Engineer: The target is the probable chemoreceptor glutamine deamidase CheD from Idiomarina: MNIKQEVIHSGELVFGRGPRKISTLLGSCVAIVLWHPQSGYGGMCHFVLPTQPTTEPDNAPARYCDKAMALFAKLAEERNLSLSQFDGRIFGGGQLTAAERMRSVLGAEQLRPVGQKNATAAFQALLQYGVNIKEADVGEFGYRKVRLNLLNGECDVQFEAC

The starting design is a 79-residue minibinder: MKLVRKGKSLIIETGDKVYALQEEEVDEDGNPYVRFKLFEASKSNAEKGDFEGDAEELYAEDPNEKLKELIERILFDED

Computed backbone of the complex, before any changes:
Amino acid sequence: MNIKQEVIHSGELVFGRGPRKISTLLGSCVAIVLWHPQSGYGGMCHFVLPTQPTTEPDNAPARYCDKAMALFAKLAEERNLSLSQFDGRIFGGGQLTAAERMRSVLGAEQLRPVGQKNATAAFQALLQYGVNIKEADVGEFGYRKVRLNLLNGECDVQFEAC
Amino acid sequence: MKLVRKGKSLIIETGDKVYALQEEEVDEDGNPYVRFKLFEASKSNAEKGDFEGDAEELYAEDPNEKLKELIERILFDED
């Protein structure tokens, strides 16, 4: 069986069906994986922030958790599917020690780590849309490589500690 | 944190602890409702399926909102 290999980067989203493997690399960003067992439709997004800042142009709507989920819902609806029929998985939201420390020191802010905010947003979004949460692997100090197999909706996750 | 759904249970591993969150349909005198039971165990006991102690029984008018609350409590260690 010939399986198409794809890589998505921050702000990107794929949705479809067939013999495809979709991979992404995650630091503080989060991937949401959706898969509908009965039809085989599913996908992955890679978002960087929970919501779009009001001052930024909306040139990459999948960069934000809320926009990525709305796009998933639209794409599912075009196939007569509701997101409540999907299994969902959440990966990422790690802390990259050097990058996280630099941003925290320079910002002079008392903030939750961006990765934690992203993971929270993803859980809230899946619950809001009624997605059946099957798996999550979030947080910690490191990064993750994730691969989704669209034939069965299974994910391989590799975590590398920093 | 790792979370895996097994049937009607969510298994959540964080630190050296494992939580099992079970959703149960209960019928009391013809009045069906949903309740949640939250179990806790060490990693070694969880691998054997041995969740010790009494479950914390949790009720809600909206089961999805209770599930959200429990996940956020466990995920972010906030009381």

How does it sit?

Analyst: Every structure and binding outcome here is predicted, and none is measured. The binder's first strand pairs with a target strand, with Met1, Leu3 and Arg5 making backbone hydrogen bonds to target Val138, Ala136 and Lys134. The binder's second helix lies against the target helix that carries Thr120, Phe123, Gln124 and Leu127.

Engineer: What does the binder mutation Ser44→Glu do?

Analyst: Ser44, in the first helix, has no lasting contact with the target. The mutation is predicted to be tolerated, with no real change, so the starting design remains the incumbent, the best so far. Glutamate stays out of the interface too.

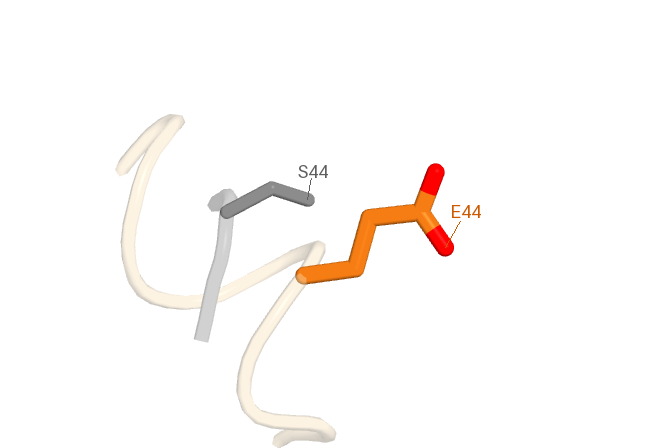
Ser44→Glu, with no target residue near enough to draw; close-ups show old side chains gray, new ones orange and target residues blue. Only one of the repeated predictions is pictured each time, with dashes for its possible hydrogen bonds; the text goes by what most predictions agree on, which may be fewer bonds.

Engineer: And Ser44→Glu together with Leu3→Ile?

Analyst: Leu3 rests against target Phe123, Glu135 and Ala136. This variant comes out behind in the prediction, with no reliable placement on the target. Since Ser44→Glu alone is neutral, isoleucine is the likely cause, perhaps because branching next to the backbone fits this site less well.

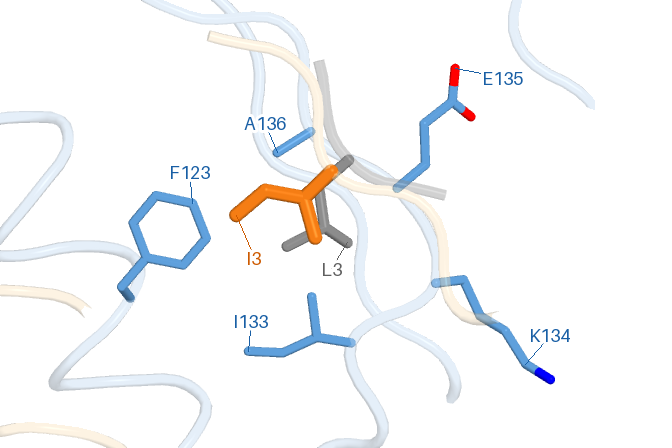
Leu3→Ile beside target Phe123, Glu135 and Ala136.

Engineer: What about Leu3→Lys with Lys68→Arg?

Analyst: Leu3 has those same contacts, and Lys68, in the second helix, leans on target Gln124 and Leu127. The predicted loss is large, and the binding position becomes uncertain. A charge beside target Phe123 is plausibly costly, though the two mutations aren't separated.

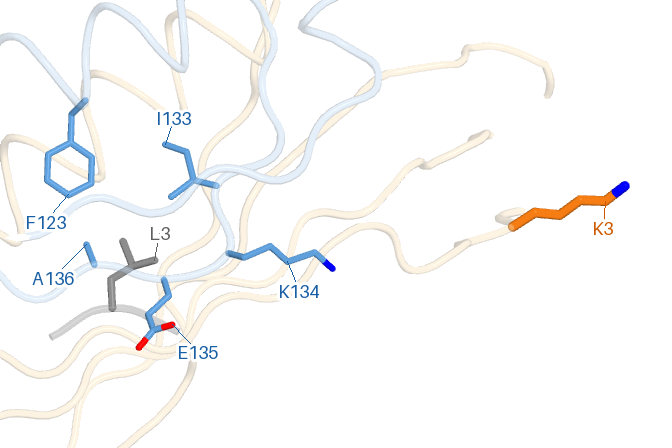
Leu3→Lys, overlaid on the earlier pose, near target Phe123, Glu135 and Ala136.

Engineer: How does Leu67→Arg fare?

Analyst: Leu67, in the second helix, meets target Leu127. Replacing it is predicted to be severely damaging, and no convincing complex emerges. The site probably needs a nonpolar partner, which charged arginine supplies poorly.

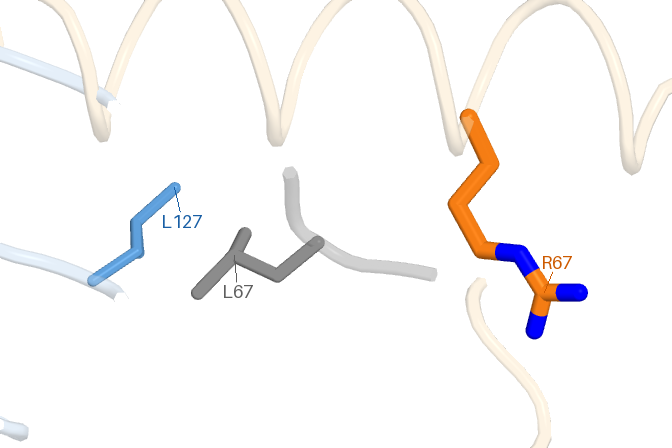
Leu67→Arg, overlaid on the earlier pose, beside target Leu127.

Engineer: What happens with Met1→Tyr and Leu3→Glu?

Analyst: Both original side chains touch target Phe123, and Met1 also covers target Val138. The variant underperforms badly in silico and has no dependable pose. Burying a carboxylate could be the trouble, as could fitting a rigid ring where flexible methionine sits.

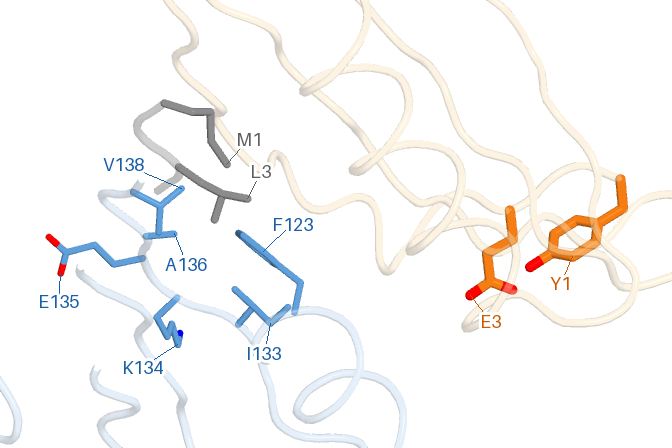
Met1→Tyr and Leu3→Glu, overlaid on the earlier pose, near target Phe123, Ala136 and Val138.

Engineer: And Lys2→His with Arg5→Trp, on the same strand?

Analyst: Lys2 lies against target Asp137, while Arg5 hydrogen-bonds to target Asn132 and the backbone of target Ile133. This is a far poorer predicted binder, with no trustworthy placement. Tryptophan probably cannot reproduce arginine's hydrogen bonds, and losing a positive charge near the aspartate may also matter.

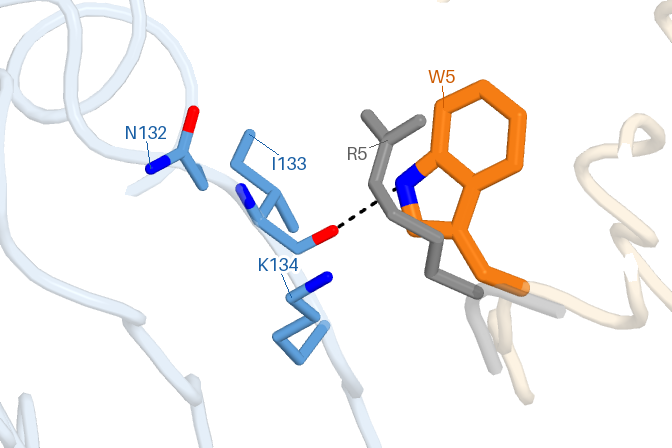
Arg5→Trp beside target Asn132, Ile133 and Lys134.

Engineer: What about Asn64→Val with Lys68→Leu?

Analyst: Both are in the second helix, where Asn64 has no steady partner and Lys68 touches target Gln124 and Leu127. The pair is predicted to be advantageous and becomes the incumbent. Val64 reaches target Leu127, while Leu68 keeps lysine's contacts and adds target Phe123. Together they seem to cover the hydrophobic patch more fully.

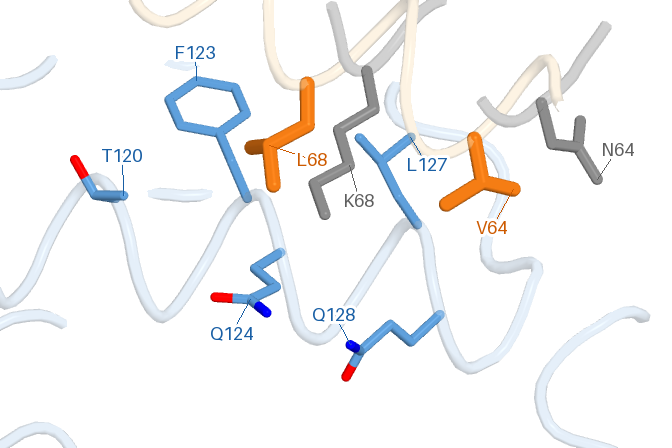
Asn64→Val and Lys68→Leu facing target Phe123, Gln124 and Leu127.

Engineer: How do Ala55→Pro and Glu61→Tyr compare with that?

Analyst: Both are loop positions that don't engage the target. The variant comes out ahead in the prediction, so both mutations carry forward. Neither new residue makes a lasting contact, and Leu68 loses touch with target Leu127, so the contacts don't explain the gain.

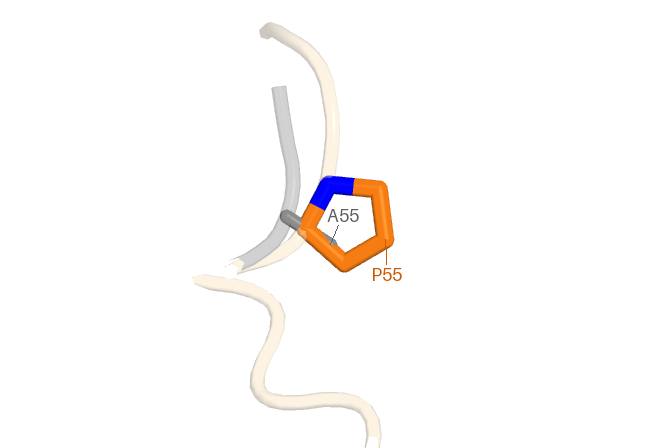
Ala55→Pro, with no target residue close enough to show.

Engineer: What of Leu68→Phe, Ile71→Glu and Glu78→Pro?

Analyst: Leu68 touches target Phe123 and Gln124, Ile71 also meets that phenylalanine, and loop residue Glu78 sits near the like-charged target Glu140. The combination brings a heavy predicted loss, without a reliable pose. Glutamate against the aromatic ring is a reasonable suspect, but the bulkier Phe68 or the proline could contribute.

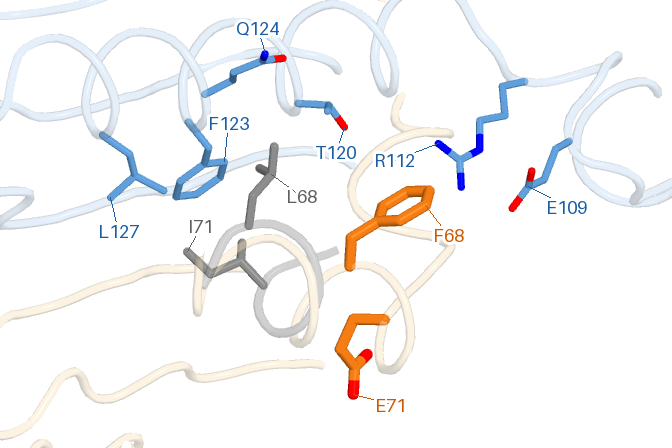
Leu68→Phe and Ile71→Glu, overlaid on the earlier pose, near target Thr120, Phe123, Gln124 and Leu127.

Engineer: And Thr14→Lys alone?

Analyst: Thr14, in the second strand, has no regular contact with the target. The variant outperforms the incumbent in silico and replaces it. Lys14 only grazes target Glu140, so the benefit may come from attraction between opposite charges, which needs no tight fit.

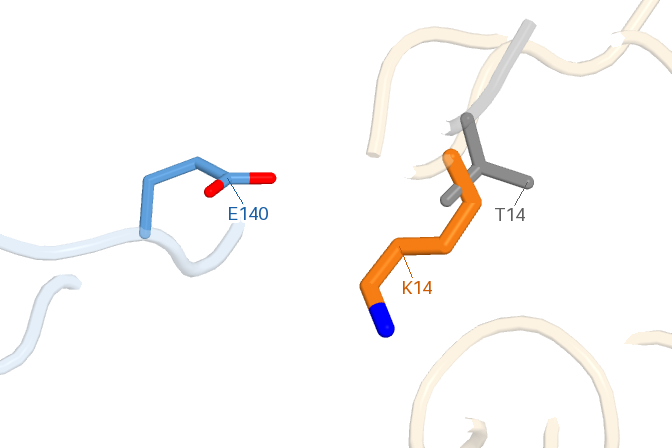
Thr14→Lys near target Glu140.

Engineer: What do Asn31→Glu, Asn45→Asp and Leu75→Met do?

Analyst: Asn31, in the fourth strand, and Asn45, in the first helix, lie outside the interface. Leu75, in the second helix, just brushes target Ala119, Thr120 and Val138. The result is a predicted gain, and all three are kept. Met75 settles against target Ala119 and Phe123, and binder Glu72 gains a hydrogen bond to target Thr120. The new acidic residues find no partner, so methionine's flexible reach is a plausible explanation, though no variant isolates it.

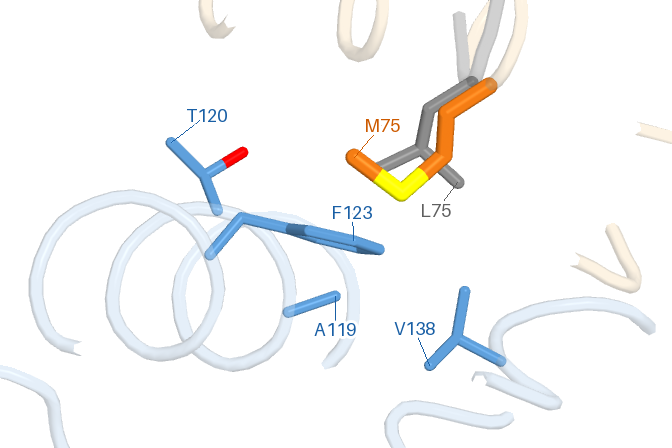
Leu75→Met among target Ala119, Thr120, Phe123 and Val138.

Engineer: How about Met1→Gln with Glu72→Ile?

Analyst: Met1 lies against target Phe123 and Val138, and Glu72 has that bond to target Thr120. This is a poorer predicted binder than the incumbent. Gln1 keeps the backbone hydrogen bonds but loses the packing, while Ile72 touches the threonine without bonding to it. Either loss could outweigh the contacts that binder Leu68 and Phe76 pick up.

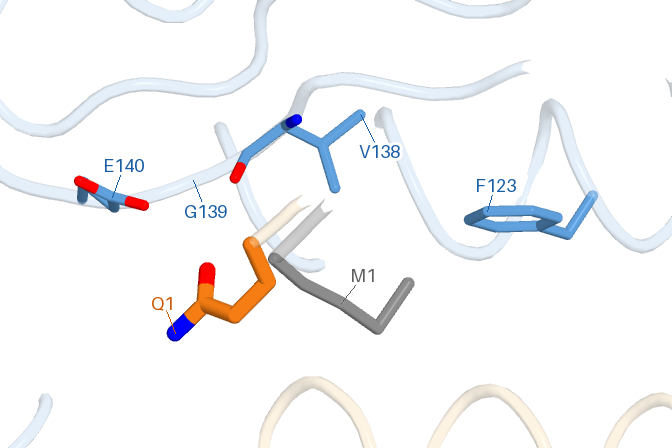
Met1→Gln beside target Phe123, Val138 and Glu140.

Engineer: And Ala60→Ser with Asp62→Asn?

Analyst: Neither Ala60, in the fifth strand, nor Asp62, in a loop, engages the target. The prediction is about level, and the incumbent stays. The replacements also remain out of contact, which probably explains the indifference.

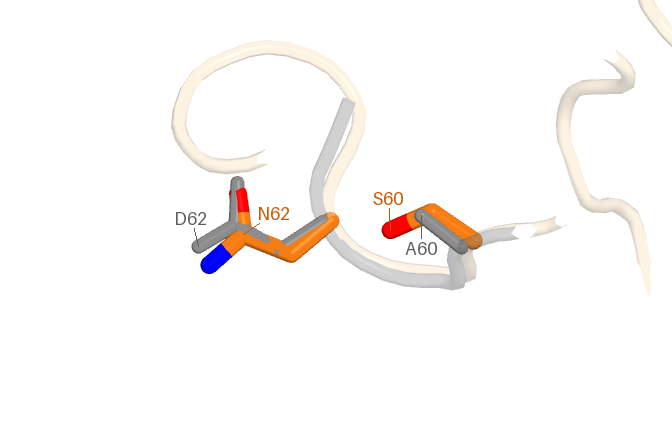
Ala60→Ser and Asp62→Asn, with no target residue within drawing range.

Engineer: What about Leu3→Ile, Gln22→His and Met75→Val?

Analyst: Leu3 contacts target Phe123, Glu135 and Ala136, and Met75 contacts target Ala119 and Phe123. Gln22, in the third strand, has no partner. The variant comes out far behind in the prediction. Ile3 loses target Glu135, Val75 merely skims target Val138, and His22 stays clear. Binder Met1 also loses its packing, although Phe76 gains target Ala119. The two side chains branched near the backbone may loosen the cluster around target Phe123.

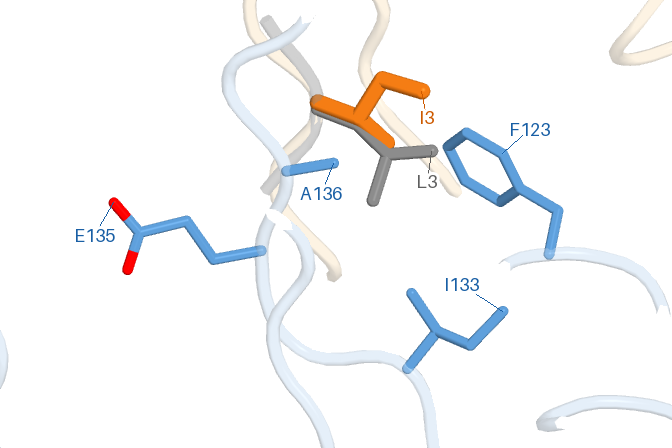
Leu3→Ile with target Phe123, Ile133, Glu135 and Ala136.

Engineer: And Glu23→Val, Glu72→Phe and Glu78→Asp?

Analyst: Glu23, in the third strand, is outside the interface, Glu72 bonds to target Thr120, and Glu78 lightly touches target Ser104. The set is predicted to be damaging. Phe72 spreads over target Thr120, Phe123 and Gln124, and Leu68 regains target Leu127, while Val23 and Asp78 make no lasting contact. The added packing may not repay the lost hydrogen bond, but the other mutations could share the blame.

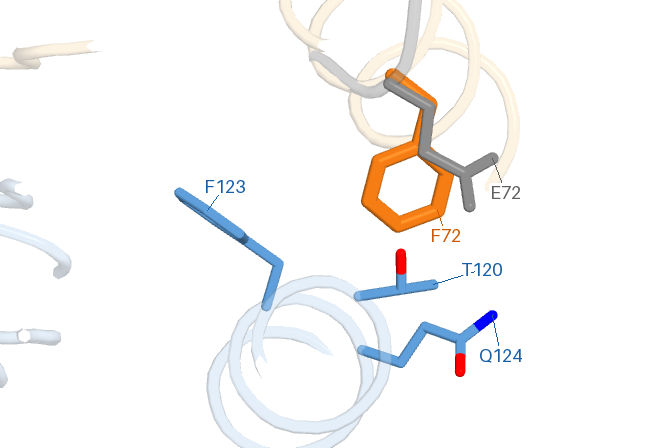
Glu72→Phe facing target Thr120, Phe123 and Gln124.

Engineer: Which design is best overall?

Analyst: The one carrying Thr14→Lys, Asn31→Glu, Asn45→Asp, Ala55→Pro, Glu61→Tyr, Asn64→Val, Lys68→Leu and Leu75→Met. It is a far better predicted binder than the start, with a confidently modelled interface. Its sequence is: MKLVRKGKSLIIEKGDKVYALQEEEVDEDGEPYVRFKLFEASKSDAEKGDFEGDPEELYAYDPVEKLLELIERIMFDED

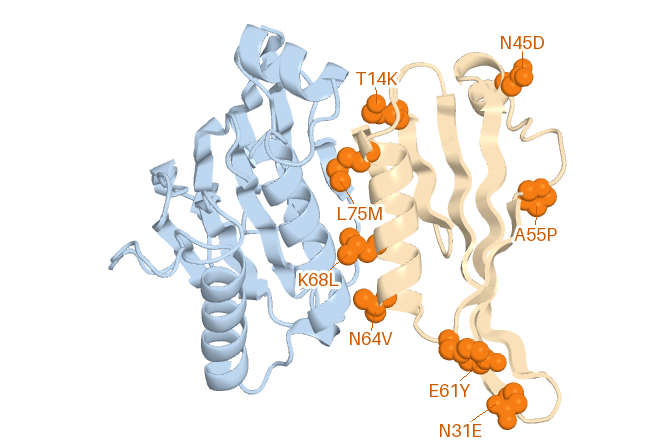
The final complex, with the target pale blue, the binder pale orange and side chains that differ from the start as orange spheres.

Engineer: So what does this target want from a binder?

Analyst: The predictions favor a strand paired along target Lys134 to Val138, plus nonpolar cover for target Phe123 and Leu127. Binder Met1, Leu3, Leu68, Ile71 and Met75 surround the phenylalanine, while Val64 and Leu67 meet the leucine. At the rim they favor polar partners: Arg5 for target Asn132 and the neighboring backbone, Glu72 for target Thr120, and Lys14 near target Glu140.

They argue against arginine at binder position 67 and suggest that even isoleucine is a poor substitute for Leu3. With less certainty, because the mutations come in groups, they also discourage charge at positions 3 and 71, a short side chain at 75, replacing Met1, and trading the hydrogen bonds of Arg5 or Glu72 for hydrophobic bulk.